Scientist: The starting design is a nanobody against an HTH arsR-type domain-containing protein from Rhizocola hellebori.

Target: MAAAKTVQPSADLSEDDAVKLAAVLRALAHPARLQILSLINAAPGAESNVSELRPFFTMSQPALSKHLAVLLDVQIVLCDKRRSWHWYRLNLPVISELVKQLPG

Starting nanobody: QVQLVESGGGLVQAGGSLRLSCAASGIIFSIVNAGWYRQAPGKERELVAGISRSTSITYYADSVKGRFTISRDNAKNTVYLQMNSLKPEDTAVYYCAAIALDGDIEMYWGQGTQVTVSS

The two are predicted to dock like this:
């Protein structure tokens, strides 16, 4: 008699990982922030700055910077200073890991 | 006035380990993001590792994943980079950065510390 194969729940999300995932999802849950990600991804070299992003929005520069700060806070967006500008690019591994954690 | 002071760089043989430290004054690491960047001769500066202020979400460049670990000791107001299994390709000046997110986004940089990995 063959033993029944036991299915271990291998996708249990630890409390710490759930907190991190929730923070990332909350950072993504805004139309302007989704548009910011799309624009950075489409920019030459897949990086952009506030001057290049601002014409696509009606909000003030401080408001746009606040959205960028939310994305930076969870490392969805990464930052470097070059030629007196802050340059932003996507952290594709964080985004890729988020997709793996979701059903489908 | 914000000051970041790196230490722990030096010459090490391939396969060895180093621990870089970044002590801050004038800014508190528990309320800013921190990162380690490096610049090899003739190359652009690259982000090596990052840690978020509130959730401690980390980032690692593909070239250092599994070998380097960023951490933060808020009691000492210090950020670390543990570098294991070092390769000659890791040779660079390593810079600590603090990224302030309240108000305008601001980056603060240390003076840099040289890491040289010999075979």
């Amino acid at each position: 008699m063959a033993a029944a194969k036991t299915v271990q729940p291998s996708a249990d999300l630890s409390e710490d990982d759930a907190v991190k995932l929730a923070a990332v999802l909350r950072a993504l849950a805004h139309p302007a922030r989704l548009q910011i990600l799309s624009l950075i991804n489409a920019a030459p070299g897949a990086e952009s700055n506030v001057s290049e992003l601002r014409p696509f929005f009606t909000m003030s520069q401080p408001a746009l910077s606040k959205h960028l700060a939310v994305l930076l806070d969870v490392q969805i967006v990464l930052c470097d200073k070059r030629r007196s500008w802050h340059w932003y690019r996507l952290n594709l591994p964080v985004i890729s890991e988020l997709v793996k954690q979701l059903p489908g | 006035q914000v000051q970041l002071v790196e230490s722990g760089g030096g010459l090490v043989q391939a396969g060895g380990s180093l621990r870089l430290s970044c002590a801050a004054s004038g800014i508190i690491f528990s309320i800013v993001n921190a990162g380690w960047y490096r610049q090899a001769p003739g190359k652009e500066r690259e982000l090596v590792a990052g840690i978020s202020r509130s959730t401690s979400i980390t980032y690692y460049a593909d070239s250092v994943k599994g070998r380097f670990t960023i951490s933060r000791d808020n009691a000492k107001n210090t950020v670390y980079l543990q570098m294991n299994s070092l390769k000659p390709e890791d040779t660079a000046v390593y810079y600590c950065a603090a990224i302030a997110l309240d108000g305008d986004i601001e980056m603060y940089w240390g003076q840099g510390t040289q890491v040289t990995v010999s075979s």

How does it sit?

Colleague: Every structure and binding effect here is a computed estimate, not a measurement. Numbering runs sequentially along each chain, not by an antibody scheme.

The binder's CDR3 lays Leu101 and Ile105 against a target helix around Ala69 and Leu72, with Met107 on the neighbouring strands. CDR1 contributes Asn33, while CDR2 runs past the target's Asp73 and Gln75 to Leu78 and Asn91. Framework residues Tyr37, Arg45 and Leu47 meet the target strand from Leu78 to Lys81.

Each mutant is made from the incumbent, the best design so far, and its edits are kept only if it is predicted to do better. Edited residues are always the binder's, and the partners they touch are the target's.

Scientist: In CDR2, Arg53 forms a salt bridge with Asp73, Ser54 hydrogen-bonds to it, and Tyr59 rests on Leu78 and Asn91. Do Arg53→Lys, Ser54→Asn and Tyr59→Ser weaken or strengthen binding?

Colleague: They weaken predicted binding greatly, and no reliable pose emerges. Lysine keeps the charge and asparagine stays polar, but serine gives up a whole ring. That may be the costliest edit, though they can't be separated here.

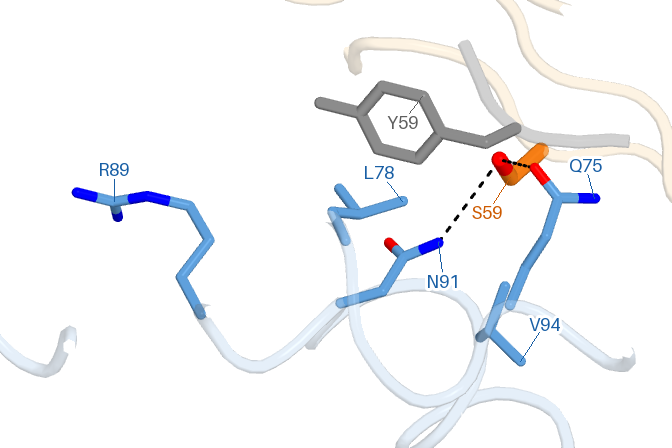
Tyr59→Ser near target Leu78, Asn91 and Val94, with the old side chain gray, the new one orange and target residues blue. Throughout, dashed lines are the polar contacts of just the one model drawn; the text counts only contacts that most of the models share.

Scientist: Leu101 in CDR3 lies against Ala69, Leu72 and Asp73. Does the Leu101→Ile mutant weaken or strengthen the association?

Colleague: It is predicted to weaken it sharply. Isoleucine touches the same residues, so the contacts don't explain this. Perhaps branching closer to the backbone fits the helix surface less well.

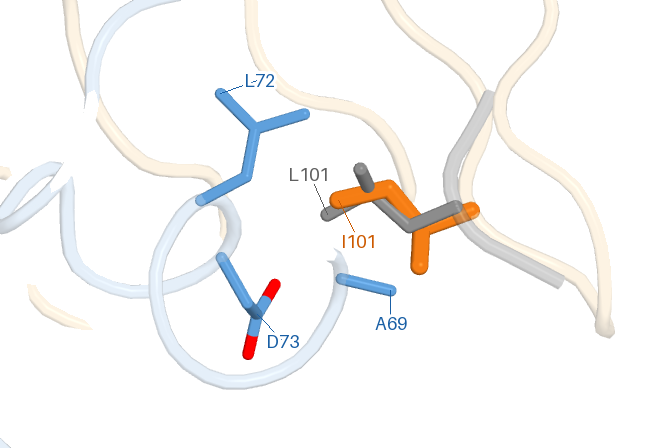
Leu101→Ile beside target Ala69, Leu72 and Asp73.

Scientist: Gly50 makes a backbone hydrogen bond to Gln75, and Arg53 and Ser54 hold Asp73. Do Gly50→Ile, Arg53→Tyr and Ser54→Gly make this a weaker binder?

Colleague: Yes, much weaker in the prediction, with no settled placement. Asp73 would lose a positive partner and a hydroxyl, while isoleucine adds bulk near Gln75. Any of these could contribute.

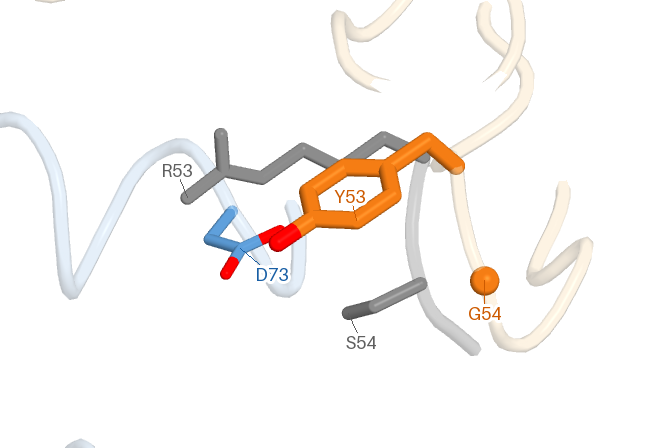
Arg53→Tyr and Ser54→Gly by target Asp73, overlaid on the incumbent's pose.

Scientist: Asn33 hydrogen-bonds to the backbone of Leu72. Ile57 touches Lys20, Val74 and Gln75, and Ile105 covers Leu68, Ala69, Leu72 and Tyr88. How do Asn33→Lys, Ile57→Phe and Ile105→Ser alter recognition?

Colleague: Modelled recognition worsens badly, and the docking is uncertain. Serine is a plausible culprit, being small and polar for such a hydrophobic patch, but the larger residues at 33 and 57 could also interfere.

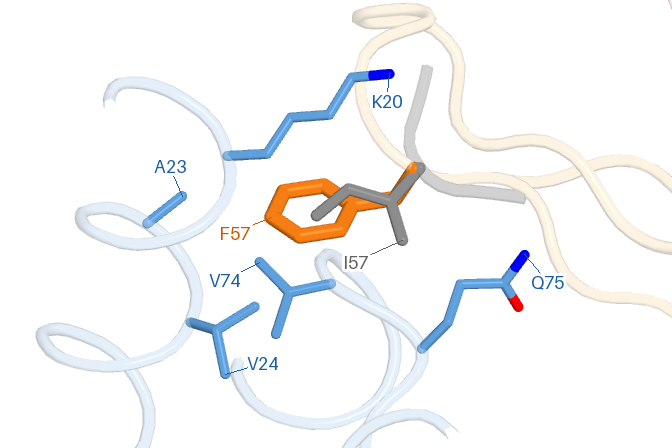
Ile57→Phe near target Lys20, Val74 and Gln75, overlaid on the incumbent's pose.

Scientist: Gly50 bonds to Gln75, Thr58 grazes it, and Ser56 grazes Lys20. Tell me whether Gly50→Tyr, Ser56→Glu and Thr58→His affect binding.

Colleague: They seem to: expected binding falls steeply, without a trustworthy pose. Glutamate could in principle pair with Lys20, but a tyrosine ring may not fit where glycine sat.

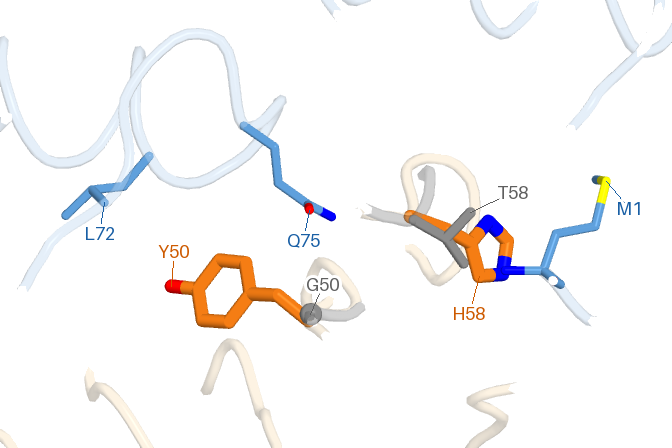
Gly50→Tyr and Thr58→His with target Met1, Leu72 and Gln75.

Scientist: Does Tyr59→Gly alone, at the contact with Leu78 and Asn91, weaken or strengthen binding?

Colleague: It weakens computed binding severely and leaves the pose unresolved. This isolates the position, suggesting that the tyrosine's broad surface helps anchor CDR2, although glycine could also loosen the backbone.

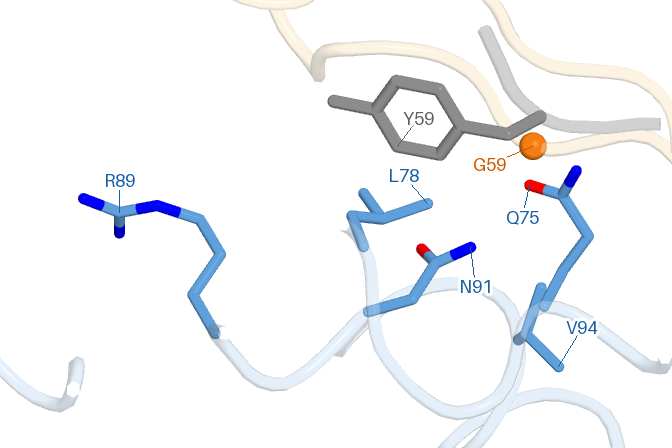
Tyr59→Gly near target Leu78, Asn91 and Val94.

Scientist: Ser52 brushes Asp73 and Gln75. Ile57 meets Lys20, Val74 and Gln75, and Leu101 meets Ala69, Leu72 and Asp73. Does the mutant with Ser52→Gly, Ile57→Leu and Leu101→Phe associate more weakly or more strongly?

Colleague: Far more weakly, by prediction. Gly52 still brushes the same residues, but Leu57 loses Gln75, and Phe101 shifts along the helix to Ser65, Lys66 and Ala69. The binder's Gly50 also loses its bond to Gln75, and its Arg45 lets go of Asp80 and Lys81. Such scattered losses suggest that the whole nanobody has shifted.

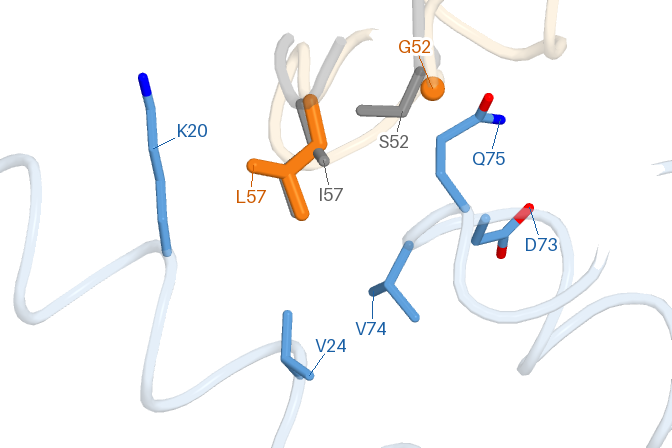
Ile57→Leu and Ser52→Gly near target Lys20, Asp73, Val74 and Gln75.

Scientist: Ser54 bonds to Asp73, Ser56 just reaches Lys20, and Tyr59 lies on Leu78 and Asn91. Do Ser54→Trp, Ser56→Thr and Tyr59→Leu make a weaker binder?

Colleague: Yes, a far weaker one is predicted, with no dependable pose. Tryptophan may be too bulky beside Asp73, and leucine, though hydrophobic, may not replace a flat ring.

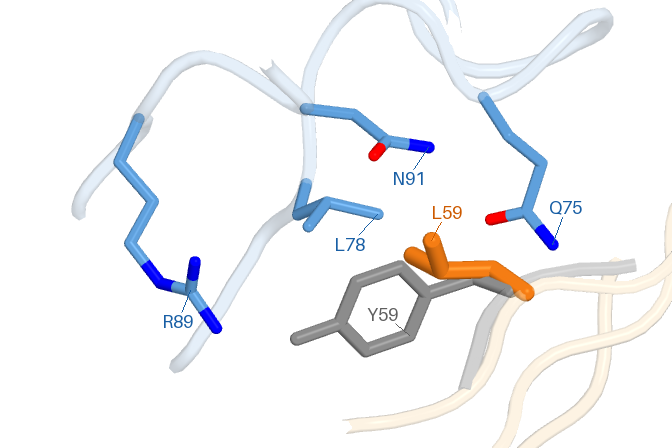
Tyr59→Leu near target Leu78 and Asn91, overlaid on the incumbent's pose.

Scientist: Leu101 sits on Ala69, Leu72 and Asp73. How does Leu101→Lys alter recognition?

Colleague: Predicted recognition deteriorates sharply, and no clear binding mode remains. Asp73 might seem to invite a positive charge, but Ala69 and Leu72 are nonpolar. Together with the isoleucine result, this suggests that the site needs both leucine's hydrophobicity and its shape.

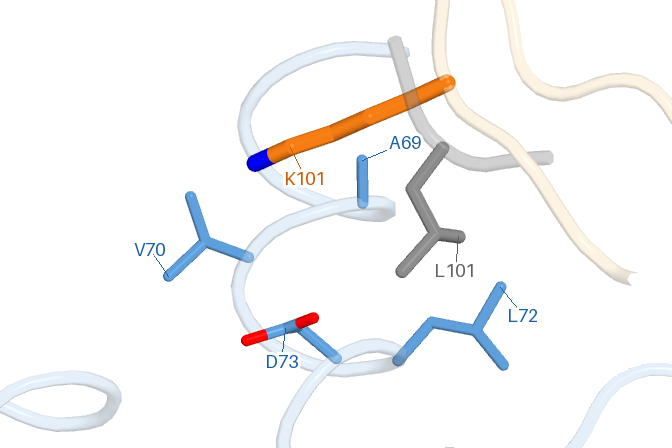
Leu101→Lys beside target Ala69, Leu72 and Asp73.

Scientist: Tell me whether Tyr59→His, another ring for the contact with Leu78 and Asn91, affects binding.

Colleague: It appears to: modelled binding is much weaker. Histidine touches Asn91 and hydrogen-bonds to it but loses Leu78, and the binder's Met107 comes off His86. The new bond apparently can't make up for a smaller, more polar ring.

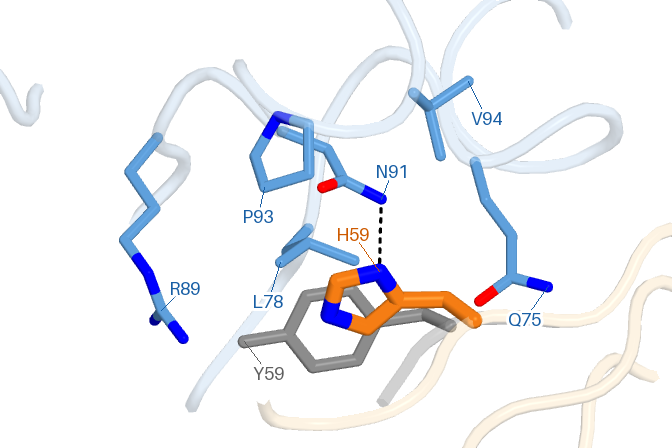
Tyr59→His near target Leu78, Asn91 and Val94.

Scientist: Gly50 bonds to Gln75 through its backbone. Does Gly50→Leu by itself weaken or strengthen binding?

Colleague: It weakens predicted binding greatly. Leucine presses against Gln75, but the hydrogen bond goes. The binder's Arg45 loses Asp80 and Lys81, and its Met107 loses Asp80. The side chain probably props the surfaces apart, which would also fit the mutants carrying isoleucine or tyrosine here.

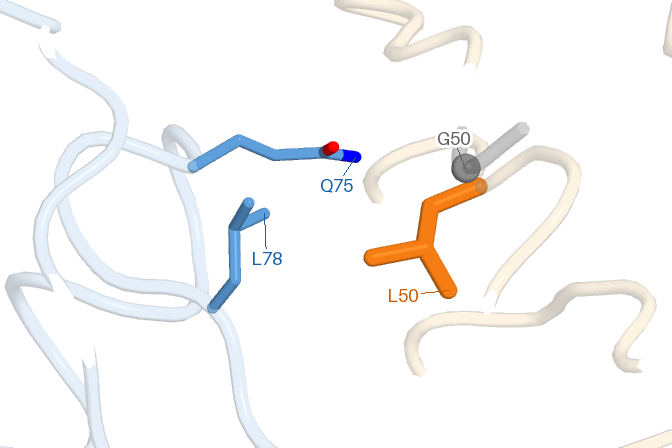
Gly50→Leu with target Gln75 and Leu78.

Scientist: Ser52 skims Asp73 and Gln75, Arg53 pairs with Asp73, and Ser56 skims Lys20. Does the mutant with Ser52→Tyr, Arg53→Lys and Ser56→Asn weaken or strengthen the association?

Colleague: It weakens the computed association heavily, giving no credible pose. Tyrosine may crowd the target's loop, or lysine may miss arginine's broader hydrogen bonding to a carboxylate.

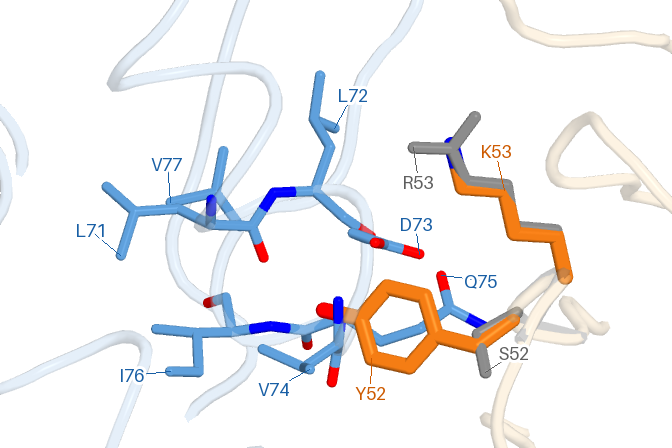
Ser52→Tyr and Arg53→Lys near target Asp73 and Gln75, overlaid on the incumbent's pose.

Scientist: Asn33 bonds to the Leu72 backbone, Thr58 lightly touches Gln75, and Ile105 covers Leu68, Ala69, Leu72 and Tyr88. Do Asn33→Tyr, Thr58→Gln and Ile105→Ala make a weaker binder?

Colleague: Yes, far weaker as modelled, and its position is uncertain. As in the mutant with Lys33 and Ser105, position 33 grows while 105 shrinks. Crowding at one and lost hydrophobic cover at the other are both possible.

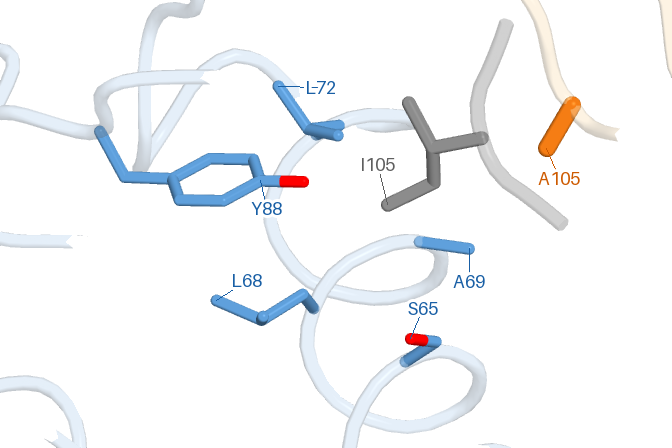
Ile105→Ala near target Leu68, Ala69, Leu72 and Tyr88, overlaid on the incumbent's pose.

Scientist: How does Asn33→Val alone, at that hydrogen bond to the Leu72 backbone, alter recognition?

Colleague: Predicted recognition improves, and this mutant becomes the incumbent. Valine gives up the bond and rests on Asp73. The binder's Ser52 now packs against Asp73 too, Arg53 adds a backbone hydrogen bond to it, and Tyr59 reaches Val94. Meanwhile its Tyr37, Arg45 and Gly50 lose their hydrogen bonds to Cys79, Lys81 and Gln75, respectively. A compact, nonpolar side chain may let CDR2 settle more closely around Asp73, outweighing those losses.

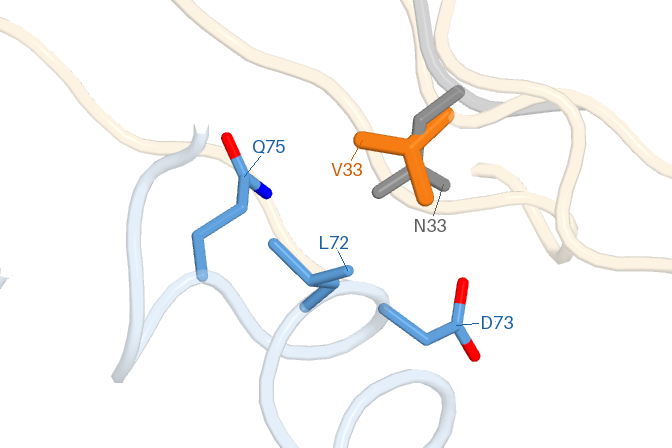
Asn33→Val beside target Leu72, Asp73 and Gln75.

Scientist: Val32 in CDR1 and Ala100 and Asp102 in CDR3 have no lasting contact with the target. Tell me whether Val32→Asn, Ala100→Asp and Asp102→Gly affect binding.

Colleague: They seem to: predicted binding drops far below the incumbent's. The new residues stay clear of the target, and the binder's Ile105 even picks up Ala69 again, so contacts offer no explanation. A charge at position 100 might disturb the loop that presents Leu101.

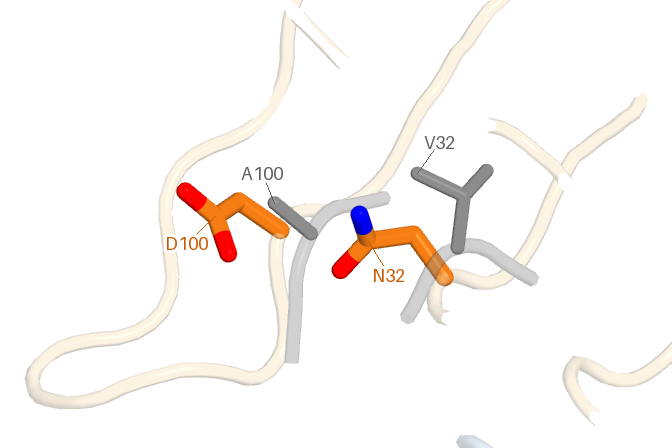
Val32→Asn and Ala100→Asp, with no target residue close enough to draw.

Scientist: Ser56 grazes Lys20, Tyr59 now rests on Val94, and Glu106 in CDR3 forms a salt bridge with Lys81. Do Ser56→Leu, Tyr59→Gly and Glu106→Gly weaken or strengthen binding?

Colleague: They weaken expected binding greatly, with no firm pose. Tyr59→Gly was already damaging alone, and losing the salt bridge may add to that. This says little about leucine at 56.

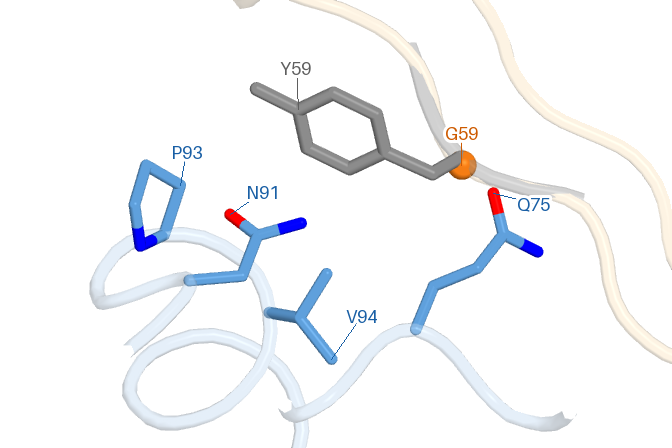
Tyr59→Gly near target Asn91 and Val94, overlaid on the incumbent's pose.

Scientist: Ile31 and Val32 in CDR1 and Thr55 in CDR2 make no persistent target contact. Does the mutant with Ile31→Asp, Val32→Asn and Thr55→Gly weaken or strengthen the association?

Colleague: It strengthens the predicted association, so all three edits enter the incumbent. None makes a steady contact, though the binder's Met107 gains one with Lys81. The benefit is probably indirect: polar residues may suit CDR1 here, or glycine may ease the CDR2 turn. Val32→Asn is evidently tolerable in this company, which points to the CDR3 edits in its earlier mutant.

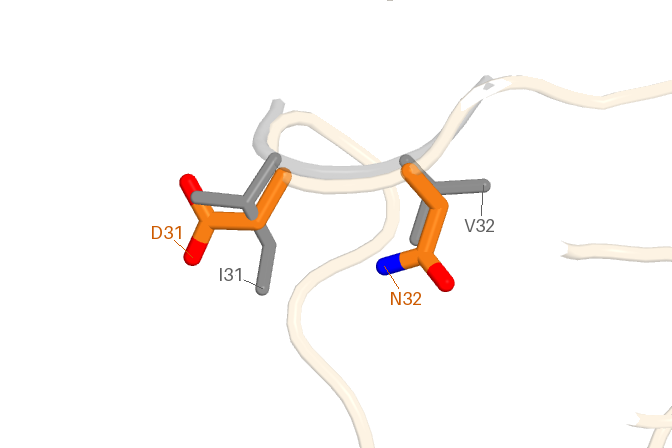
Ile31→Asp and Val32→Asn, with no target residue near enough to show.

Scientist: Gly50 now only brushes Gln75. Arg53 holds Asp73 by salt bridge and backbone hydrogen bond, and Glu106 pairs with Lys81 and bonds to His86. Do Gly50→Val, Arg53→Leu and Glu106→Tyr make a weaker binder?

Colleague: Yes, much weaker by prediction, with no convincing pose. The edits remove the charges that complement Asp73 and Lys81 and again add bulk at 50, so the blame can't be assigned to one.

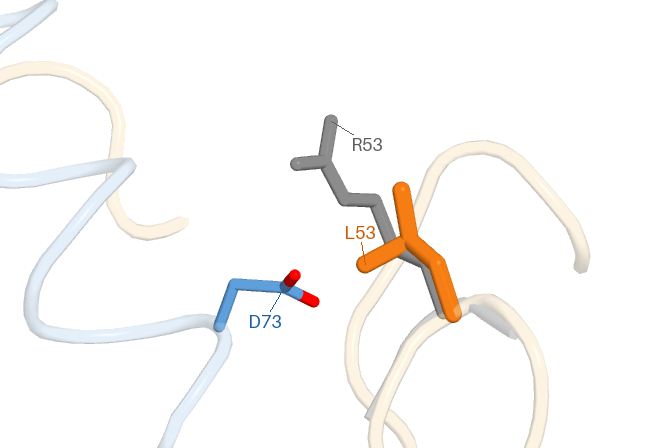
Arg53→Leu by target Asp73, overlaid on the incumbent's pose.

Scientist: Ser56 barely reaches Lys20, while Asp102 and Asp104 in CDR3 have no steady partner. How do Ser56→Leu, Asp102→Gly and Asp104→Pro alter recognition?

Colleague: Modelled recognition improves, and these edits are carried forward. Leu56 lies against Val19 and Lys20, plausibly using the lysine's hydrocarbon stem as a nonpolar surface. Gly102 and Pro104 make no steady contact, but might favor a useful CDR3 turn while removing negative charge. No edit can take sole credit. Asp102→Gly being tolerated here leaves Ala100→Asp as the main suspect in the mutant they shared.

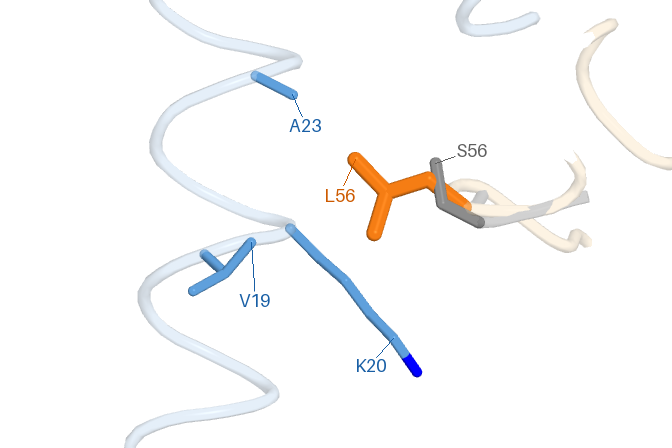
Ser56→Leu beside target Val19, Lys20 and Ala23.

Scientist: Which design is best overall?

Colleague: That latest incumbent, which has a confidently modelled interface and is predicted to bind far better than the start. It carries Ile31→Asp, Val32→Asn, Asn33→Val, Thr55→Gly, Ser56→Leu, Asp102→Gly and Asp104→Pro.

Final nanobody: QVQLVESGGGLVQAGGSLRLSCAASGIIFSDNVAGWYRQAPGKERELVAGISRSGLITYYADSVKGRFTISRDNAKNTVYLQMNSLKPEDTAVYYCAAIALGGPIEMYWGQGTQVTVSS

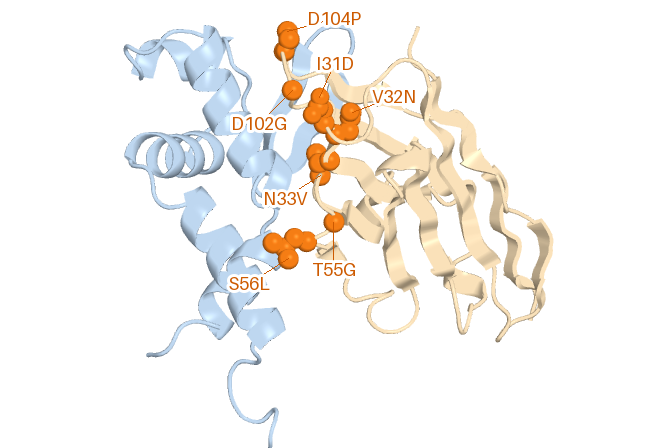
The final complex, with the target pale blue, the binder pale orange and the side chains that differ from the start as orange spheres.

Scientist: So what does this target want from a binder?

Colleague: The predictions favor hydrophobic cover over the target helix around Leu68, Ala69 and Leu72, supplied by the binder's Ile99, Leu101 and Ile105. Shape matters at 101, where even isoleucine fares badly. They also favor surrounding the target's Asp73 with a compact Val33, a small Ser52 and a positive Arg53, while the backbones of the binder's Ile51 and Ile57 bond to Gln75.

At the edges, the binder's Tyr59 offers a large aromatic ring to Asn91 and Val94, and its Leu56 and Ile57 offer aliphatic surface around Lys20. Its Glu106 complements Lys81, Met107 lies on Cys79 and Asp80, and Leu47 covers Leu78.

The clearest things to avoid are bulk at binder position 50, a smaller residue at 59, and lysine or isoleucine at 101. Shrinking Ile105, replacing Arg53 or Glu106, and putting a charge at 100 also look unfavorable, though those edits appear only in combination. Loop positions away from the target can shift predicted binding either way, and a hydrogen bond seems worth less here than a good overall fit.